The binder covered a patch of Immunity protein 42, from an unclassified Lachnospiraceae bacterium, made up of largely nonpolar strands bordered by loops and a short helical stretch. It was a 74-residue minibinder that met this surface with its second and third helices. All structures and binding outcomes described here were computed, and none was measured in an assay.

Target sequence: MVIGDPCKFGFIIERIREWEASGTYQSGIVFLFLDNTIYPDTVRNTTLNVDLYHLTRDDSPFMNPVIDPDLYELEKDKLFKTLYTEDMETDQDYKYVWWELQEIGDAGFKIFSISNGKKIKIFGAKLRIDDVDLLNMVELDLDEYLSITNELKDYVDHGYEEGYKN

Starting binder sequence: MIPKELKEKLIDFFLEGKEAGAPEELLLKILDIVAEYFNGLSEEDKRETVKEFSKYLKKIIEIYKESVKEEKKQ

Modelled complex:
Amino acid sequence: MVIGDPCKFGFIIERIREWEASGTYQSGIVFLFLDNTIYPDTVRNTTLNVDLYHLTRDDSPFMNPVIDPDLYELEKDKLFKTLYTEDMETDQDYKYVWWELQEIGDAGFKIFSISNGKKIKIFGAKLRIDDVDLLNMVELDLDEYLSITNELKDYVDHGYEEGYKN
Amino acid sequence: MIPKELKEKLIDFFLEGKEAGAPEELLLKILDIVAEYFNGLSEEDKRETVKEFSKYLKKIIEIYKESVKEEKKQ
């Protein structure tokens, strides 16, 4: 299932029932696309009903981005550093980071977002031993973003069934 | 239709005898090759191929499922 625009912000998700040993977990693969970059760079067996169910909760930073117009206007590297510092070094609430994407996190990547109420910025980063590398940033209309996140939520809520909207 | 360059990379993988021991690990290695191919495309080519990329994944997964059924019969 393709959701969104892989050249900007999107997902490719495939459930693989043959990986589901005990019947309570949904297994498959998740590709996140940000600005021509696939996250993660090594494909992993993902527990879909852990990662994507929690990602698509109404109170997640993914579904409910922080709106801060003043912070949003910071220069890209300054902005990213501020979000990273607050969520990864000082804050326990994870307001900007999509921590629910556990397999992407285990591969050493973190995704952060912030909105100004009209647009949203999404940052993809790689964790290193002593540092963090900002790999890319995308900016899109908030309405476009929420259309994509709501489509993902509907796909998750319908058990990864394709074509239910057709 | 699988692009020639991707098909050649997959053929090279099998000829080099890099097949994983477990069926799940084989699928994951094949998907890594497919993802690496996609990452090497231009932005315009990515837009043109993304829907076909999803179709490739589905076909690869179906072949894998059939392979798993055949191995379980033994």

The first variant carried Asp32→Asn in the binder's second helix, where the aspartate hydrogen-bonded to the backbone of target Val43. The mutation was predicted to stabilize the complex. Asn32 kept the bond and also rested against Val43, suggesting that a neutral amide suited this nonpolar neighbor better than a charge. This variant became the current lead.

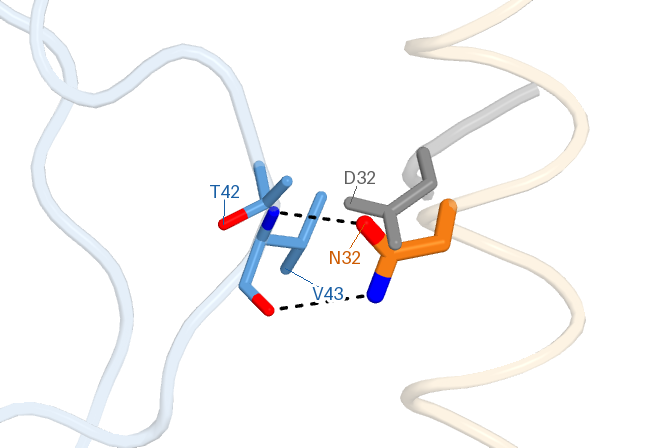
Asp32→Asn beside target Thr42 and Val43, with the old side chain in gray, the new one in orange and target residues in blue. Only one of the repeated predictions is pictured each time, with dashes for its possible hydrogen bonds; the text counts only contacts that most of the models share.

Lys65→Arg, in the third helix, replaced a lysine that donated a hydrogen bond to the backbone of target Arg15. Computed binding went down. The arginine lay against target Glu18 and formed a salt bridge with it, which apparently did not make up for the lysine's interactions. The lysine was retained.

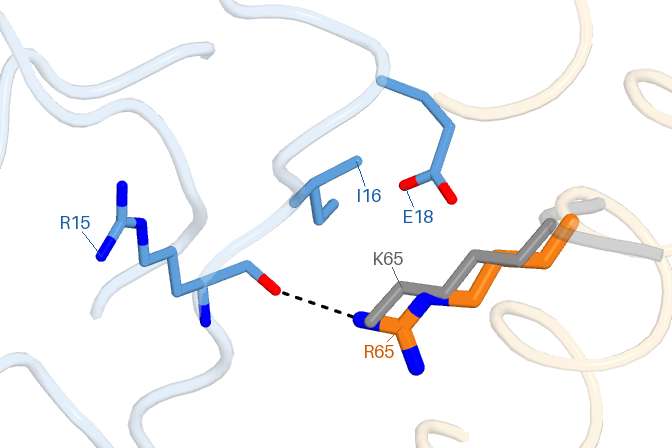
Lys65→Arg with target Arg15, Ile16 and Glu18.

One turn further along, Val68→His altered a residue in contact with target Glu18. The calculation disfavored it, and it was dropped. Histidine touched the same glutamate, so the contacts offered no clear explanation.

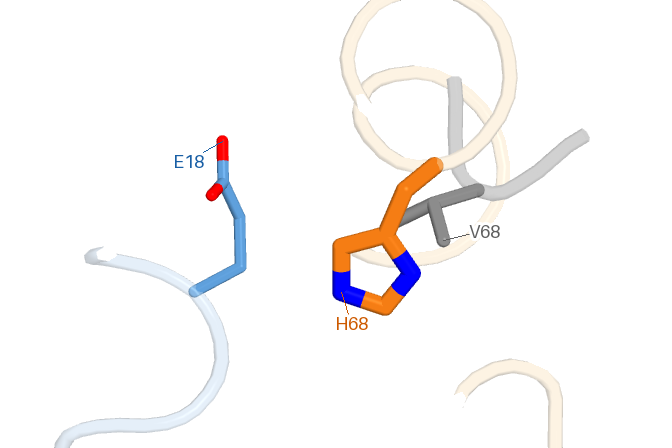
Val68→His near target Glu18, with the old binder laid onto the new pose.

The next variant combined Phe38→Lys and Phe53→Gln. Binder Phe38 lay against target Ile38, whereas Phe53 had no consistent target contact in the current lead. The pair was expected to reduce affinity sharply and was discarded. No reliable bound arrangement emerged. Replacing both rings with polar groups may have removed nonpolar contact or weakened the binder's own core, but their effects could not be separated.

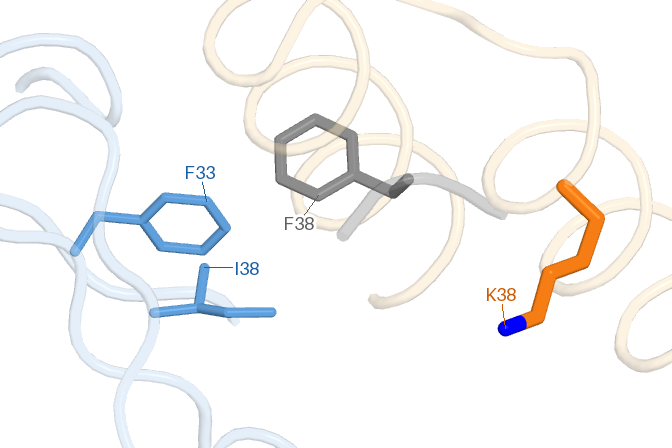
Phe38→Lys near target Phe33 and Ile38, with the variant laid onto the earlier design's pose.

Lys51→Phe and Leu57→Met were introduced together in the third helix. Lys51 had no regular partner on the target, and Leu57 touched target Phe31. Computed binding went up, and both mutations entered the current lead. Phe51 settled against target Pro6 and Cys7, while Met57 reached Ile12 and Ile38 as well as Phe31. Burial of more nonpolar surface was a plausible cause, although this variant alone could not apportion the credit.

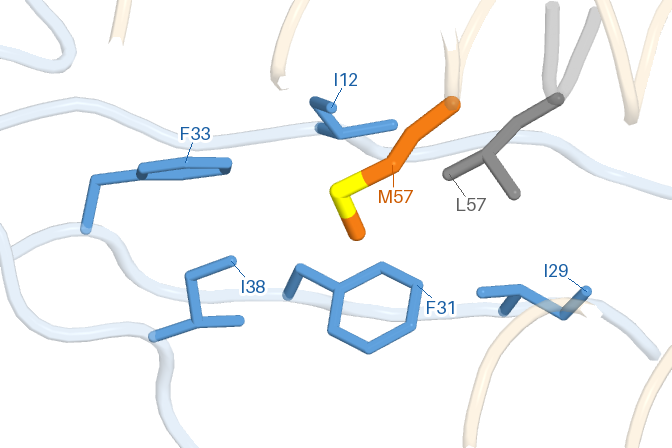
Leu57→Met among target Ile12, Ile29, Phe31, Phe33 and Ile38.

Ala35→Leu enlarged a second-helix residue whose methyl group touched target Ile38. It was expected to enhance affinity and was carried forward. Leucine spanned target Phe31, Ile38, Thr42 and Val43, probably filling a mostly hydrophobic hollow that alanine had left open. Elsewhere, binder Glu43 gained hydrogen bonds to target Asn36, while binder Asn39 lost its bond to the backbone of target Ile38.

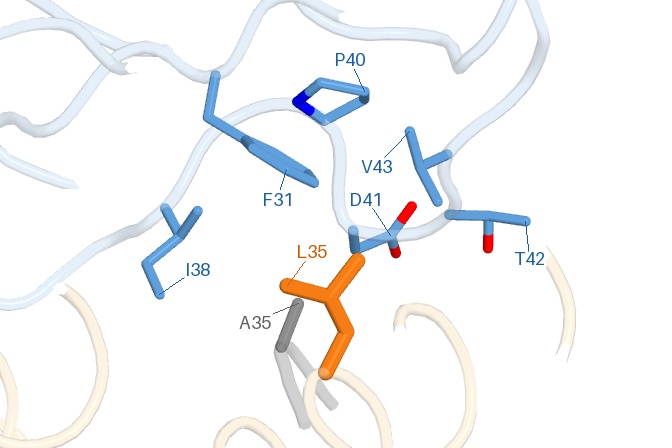
Ala35→Leu with target Phe31, Ile38, Pro40, Asp41, Thr42 and Val43.

Near the start of the third helix, Lys46→Asn shortened a side chain that leaned on target Asn36. The mutation was predicted to be harmful and was not kept. Asparagine still met Asn36, but second-helix contacts with target Ile29, Phe31 and Asn45 disappeared. The longer lysine may have helped to seat the binder as a whole.

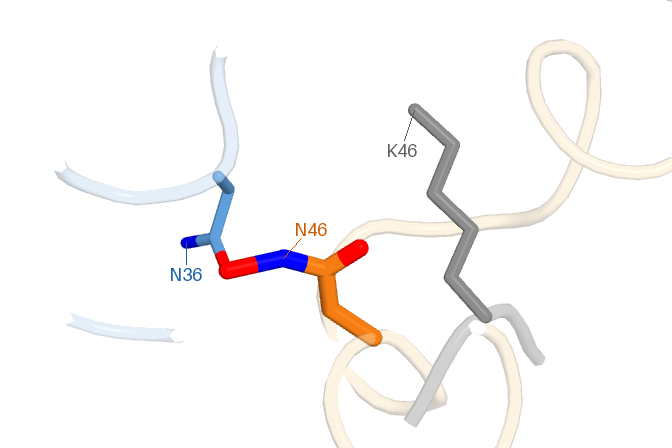
Lys46→Asn beside target Asn36, with the old binder laid onto the new pose.

Lys65→Arg was then tested in the updated lead, where the lysine formed a salt bridge with target Glu14 in addition to its bond to the Arg15 backbone. It was predicted to destabilize the complex, so lysine stayed. This time arginine preserved the backbone bond, but it paired with Glu18 in place of Glu14, and some second-helix contacts were lost. Both arginine variants turned toward Glu18, suggesting that the larger charged group fitted this site less well.

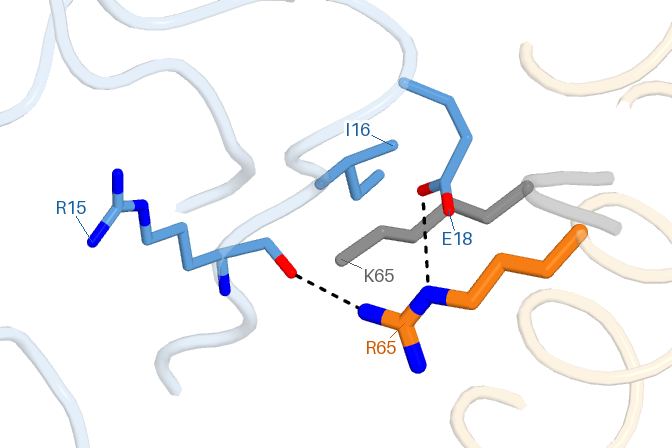
Lys65→Arg in the later background, with target Arg15, Ile16 and Glu18.

Arg47→Lys changed a third-helix residue that formed a salt bridge with target Asp35 and lay against Asn36. The exchange was predicted to be harmless but brought no gain, and the current lead stood. Lysine only grazed those residues, implying that the salt bridge contributed little, as is common for ion pairs exposed to water.

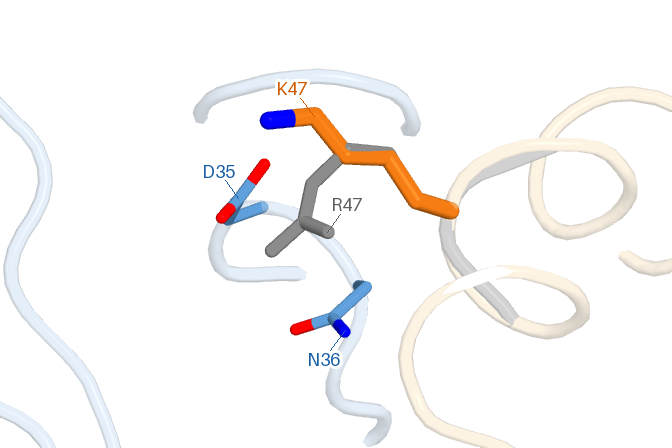
Arg47→Lys with target Asp35 and Asn36.

In the first helix, Phe13→Glu put a charge at a position with no lasting target contact. Computed binding was essentially unchanged, and the mutation was not adopted. Glutamate also stayed clear of the target, which probably explained the indifference.

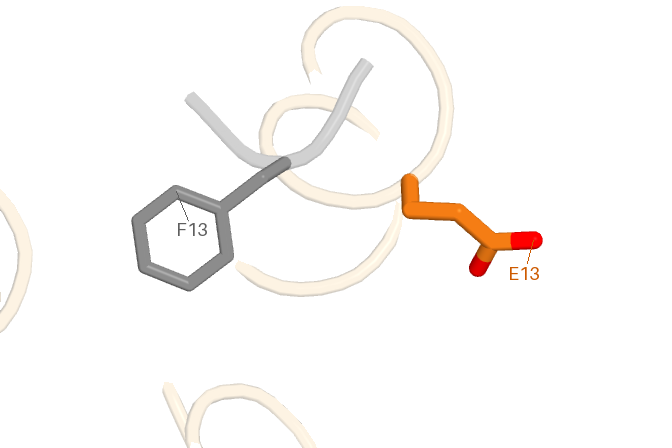
Phe13→Glu, with no target residue close enough to be drawn.

Val50→Ser and Ser54→Ala were paired on successive turns of the third helix. Val50 touched target Cys7, Phe33 and Ile38, and Ser54 touched Pro6 and Phe33. The combination was disfavored by the calculation and set aside. Ser50 met Pro6 and hydrogen-bonded to Asn36, Ala54 met Ile12, and several second-helix contacts lapsed. A polar bond may have been a poor trade for valine's hydrophobic fit, though neither mutation was tested alone.

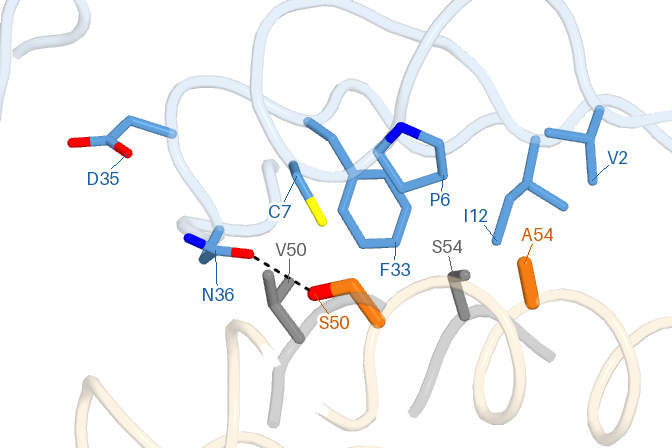
Val50→Ser and Ser54→Ala with target Val2, Pro6, Cys7, Ile12, Phe33, Asp35 and Asn36.

Lys46→Ser returned to the lysine lying along target Asn36. Computed binding fell steeply, and the variant was abandoned. Serine only brushed target Cys7, the binder shifted, and the same second-helix contacts vanished as with asparagine. The results at this position were consistent with a need for reach, since the shortest side chain fared worst.

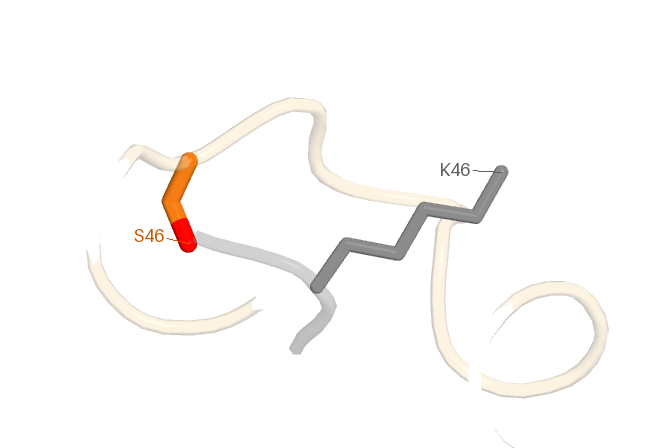
Lys46→Ser, with the old binder laid onto the new pose and no target residue near enough to draw.

Leu35→Lys was combined with Glu43→Thr. The leucine occupied the hollow lined by target Phe31, Ile38, Thr42 and Val43, and the glutamate hydrogen-bonded to target Asn36. This variant was predicted to destabilize the complex severely and was rejected. The binder moved, leaving Lys35 bonded to the backbone of target Asp41 and Thr43 against target Cys7. A charge was probably ill suited to the hollow, but loss of the Asn36 bonds may have contributed too.

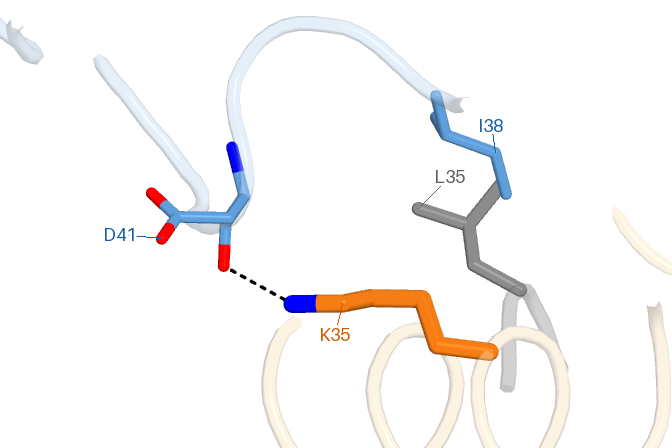
Leu35→Lys near target Ile38 and Asp41, with the old binder laid onto the new pose.

Another variant joined Met57→Leu with Glu62→Lys. Met57 now contacted target Phe31, Phe33 and Ile38, while Glu62 had no steady partner. The calculation showed no clear preference, so the current lead was retained. Leu57 touched only Phe31, and Lys62 remained off the interface. Either both mutations mattered little or their effects canceled.

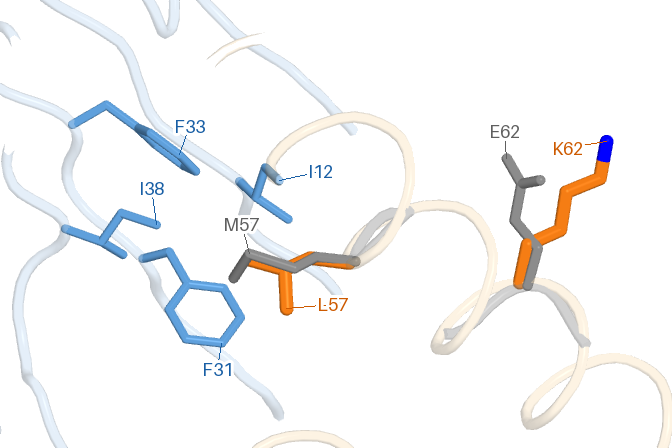
Met57→Leu and Glu62→Lys, with target Ile12, Phe31, Phe33 and Ile38.

Met57→Leu was also examined alone, removing the same methionine contacts. Predicted affinity stayed about level, and methionine was kept. Leucine again met only Phe31, so the wider reach of methionine appeared dispensable and the charge reversal at position 62 looked neutral. The result also pointed to Phe51 as the likelier source of the earlier paired gain, although the background had since changed.

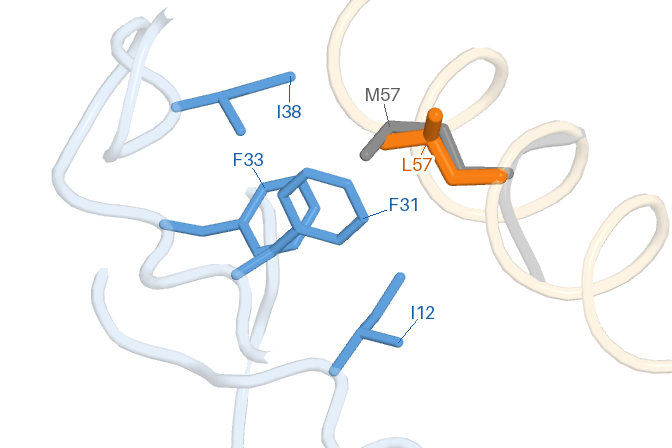
Met57→Leu alone, with target Ile12, Phe31, Phe33 and Ile38.

Phe38→Tyr was made together with Ser67→Leu. The phenylalanine rested on target Ile38, and the third-helix serine made no persistent target contact. The pair was predicted to be helpful and became the current lead. Tyr38 preserved the Ile38 contact, lay against target Asn36 and hydrogen-bonded to its backbone. Leu67 did not engage the target, but may have steadied the helix. The added bond was an attractive explanation, although no variant isolated it.

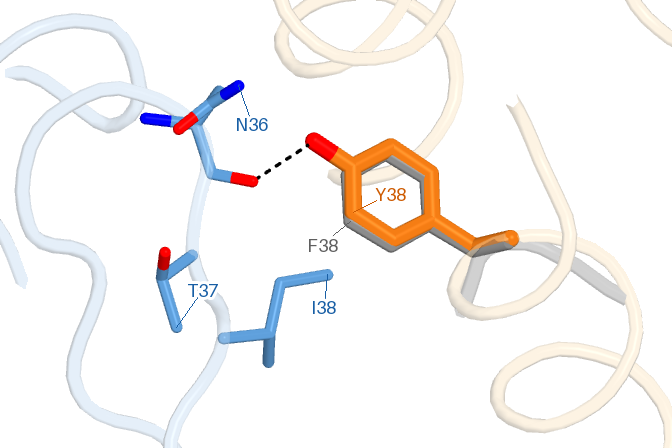
Phe38→Tyr with target Asn36, Thr37 and Ile38.

This variant was the best design overall, carrying Asp32→Asn, Ala35→Leu, Phe38→Tyr, Lys51→Phe, Leu57→Met and Ser67→Leu. Its computed binding was far stronger than that of the starting design, and its interface was predicted with confidence.

Final binder sequence: MIPKELKEKLIDFFLEGKEAGAPEELLLKILNIVLEYYNGLSEEDKRETVFEFSKYMKKIIEIYKELVKEEKKQ

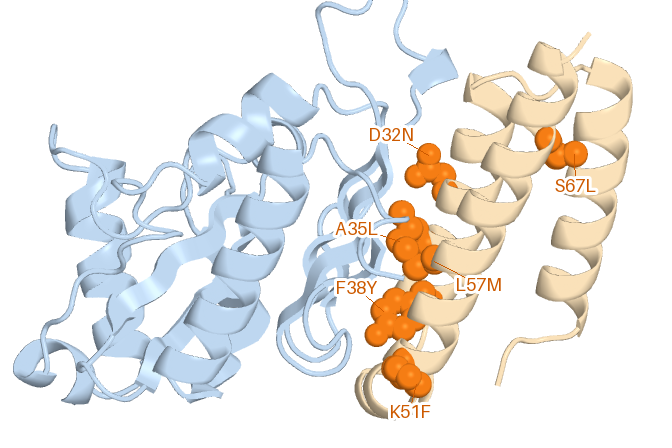
The whole final complex, with the target in pale blue, the binder in pale orange and side chains that differ from the start as orange spheres.

Taken together, the predictions favored hydrophobic coverage of target Phe31, Phe33, Ile38 and Val43. On the binder, this meant leucine at 35, methionine or leucine at 57 and, on evidence from paired mutations, valine at 50 and phenylalanine at 51 toward target Cys7. Binder Glu24, Leu27, Leu28 and Tyr64 surrounded target Trp19, and Leu31 met Phe31 and Val43, but none of these was varied.

At the rim, the calculations preferred a neutral amide at binder position 32 for the target Val43 backbone, a long lysine at 46 beside Asn36, and lysine at 65 near Glu14. An aromatic ring at 38 appeared useful, with tyrosine able to bond to the Asn36 backbone. Positions 13, 47 and 62 tolerated the substitutions tried. The predictions argued against short side chains at 46, arginine at 65, histidine at 68, and combinations that placed charged or small polar residues at the nonpolar contact positions 35, 38 and 50.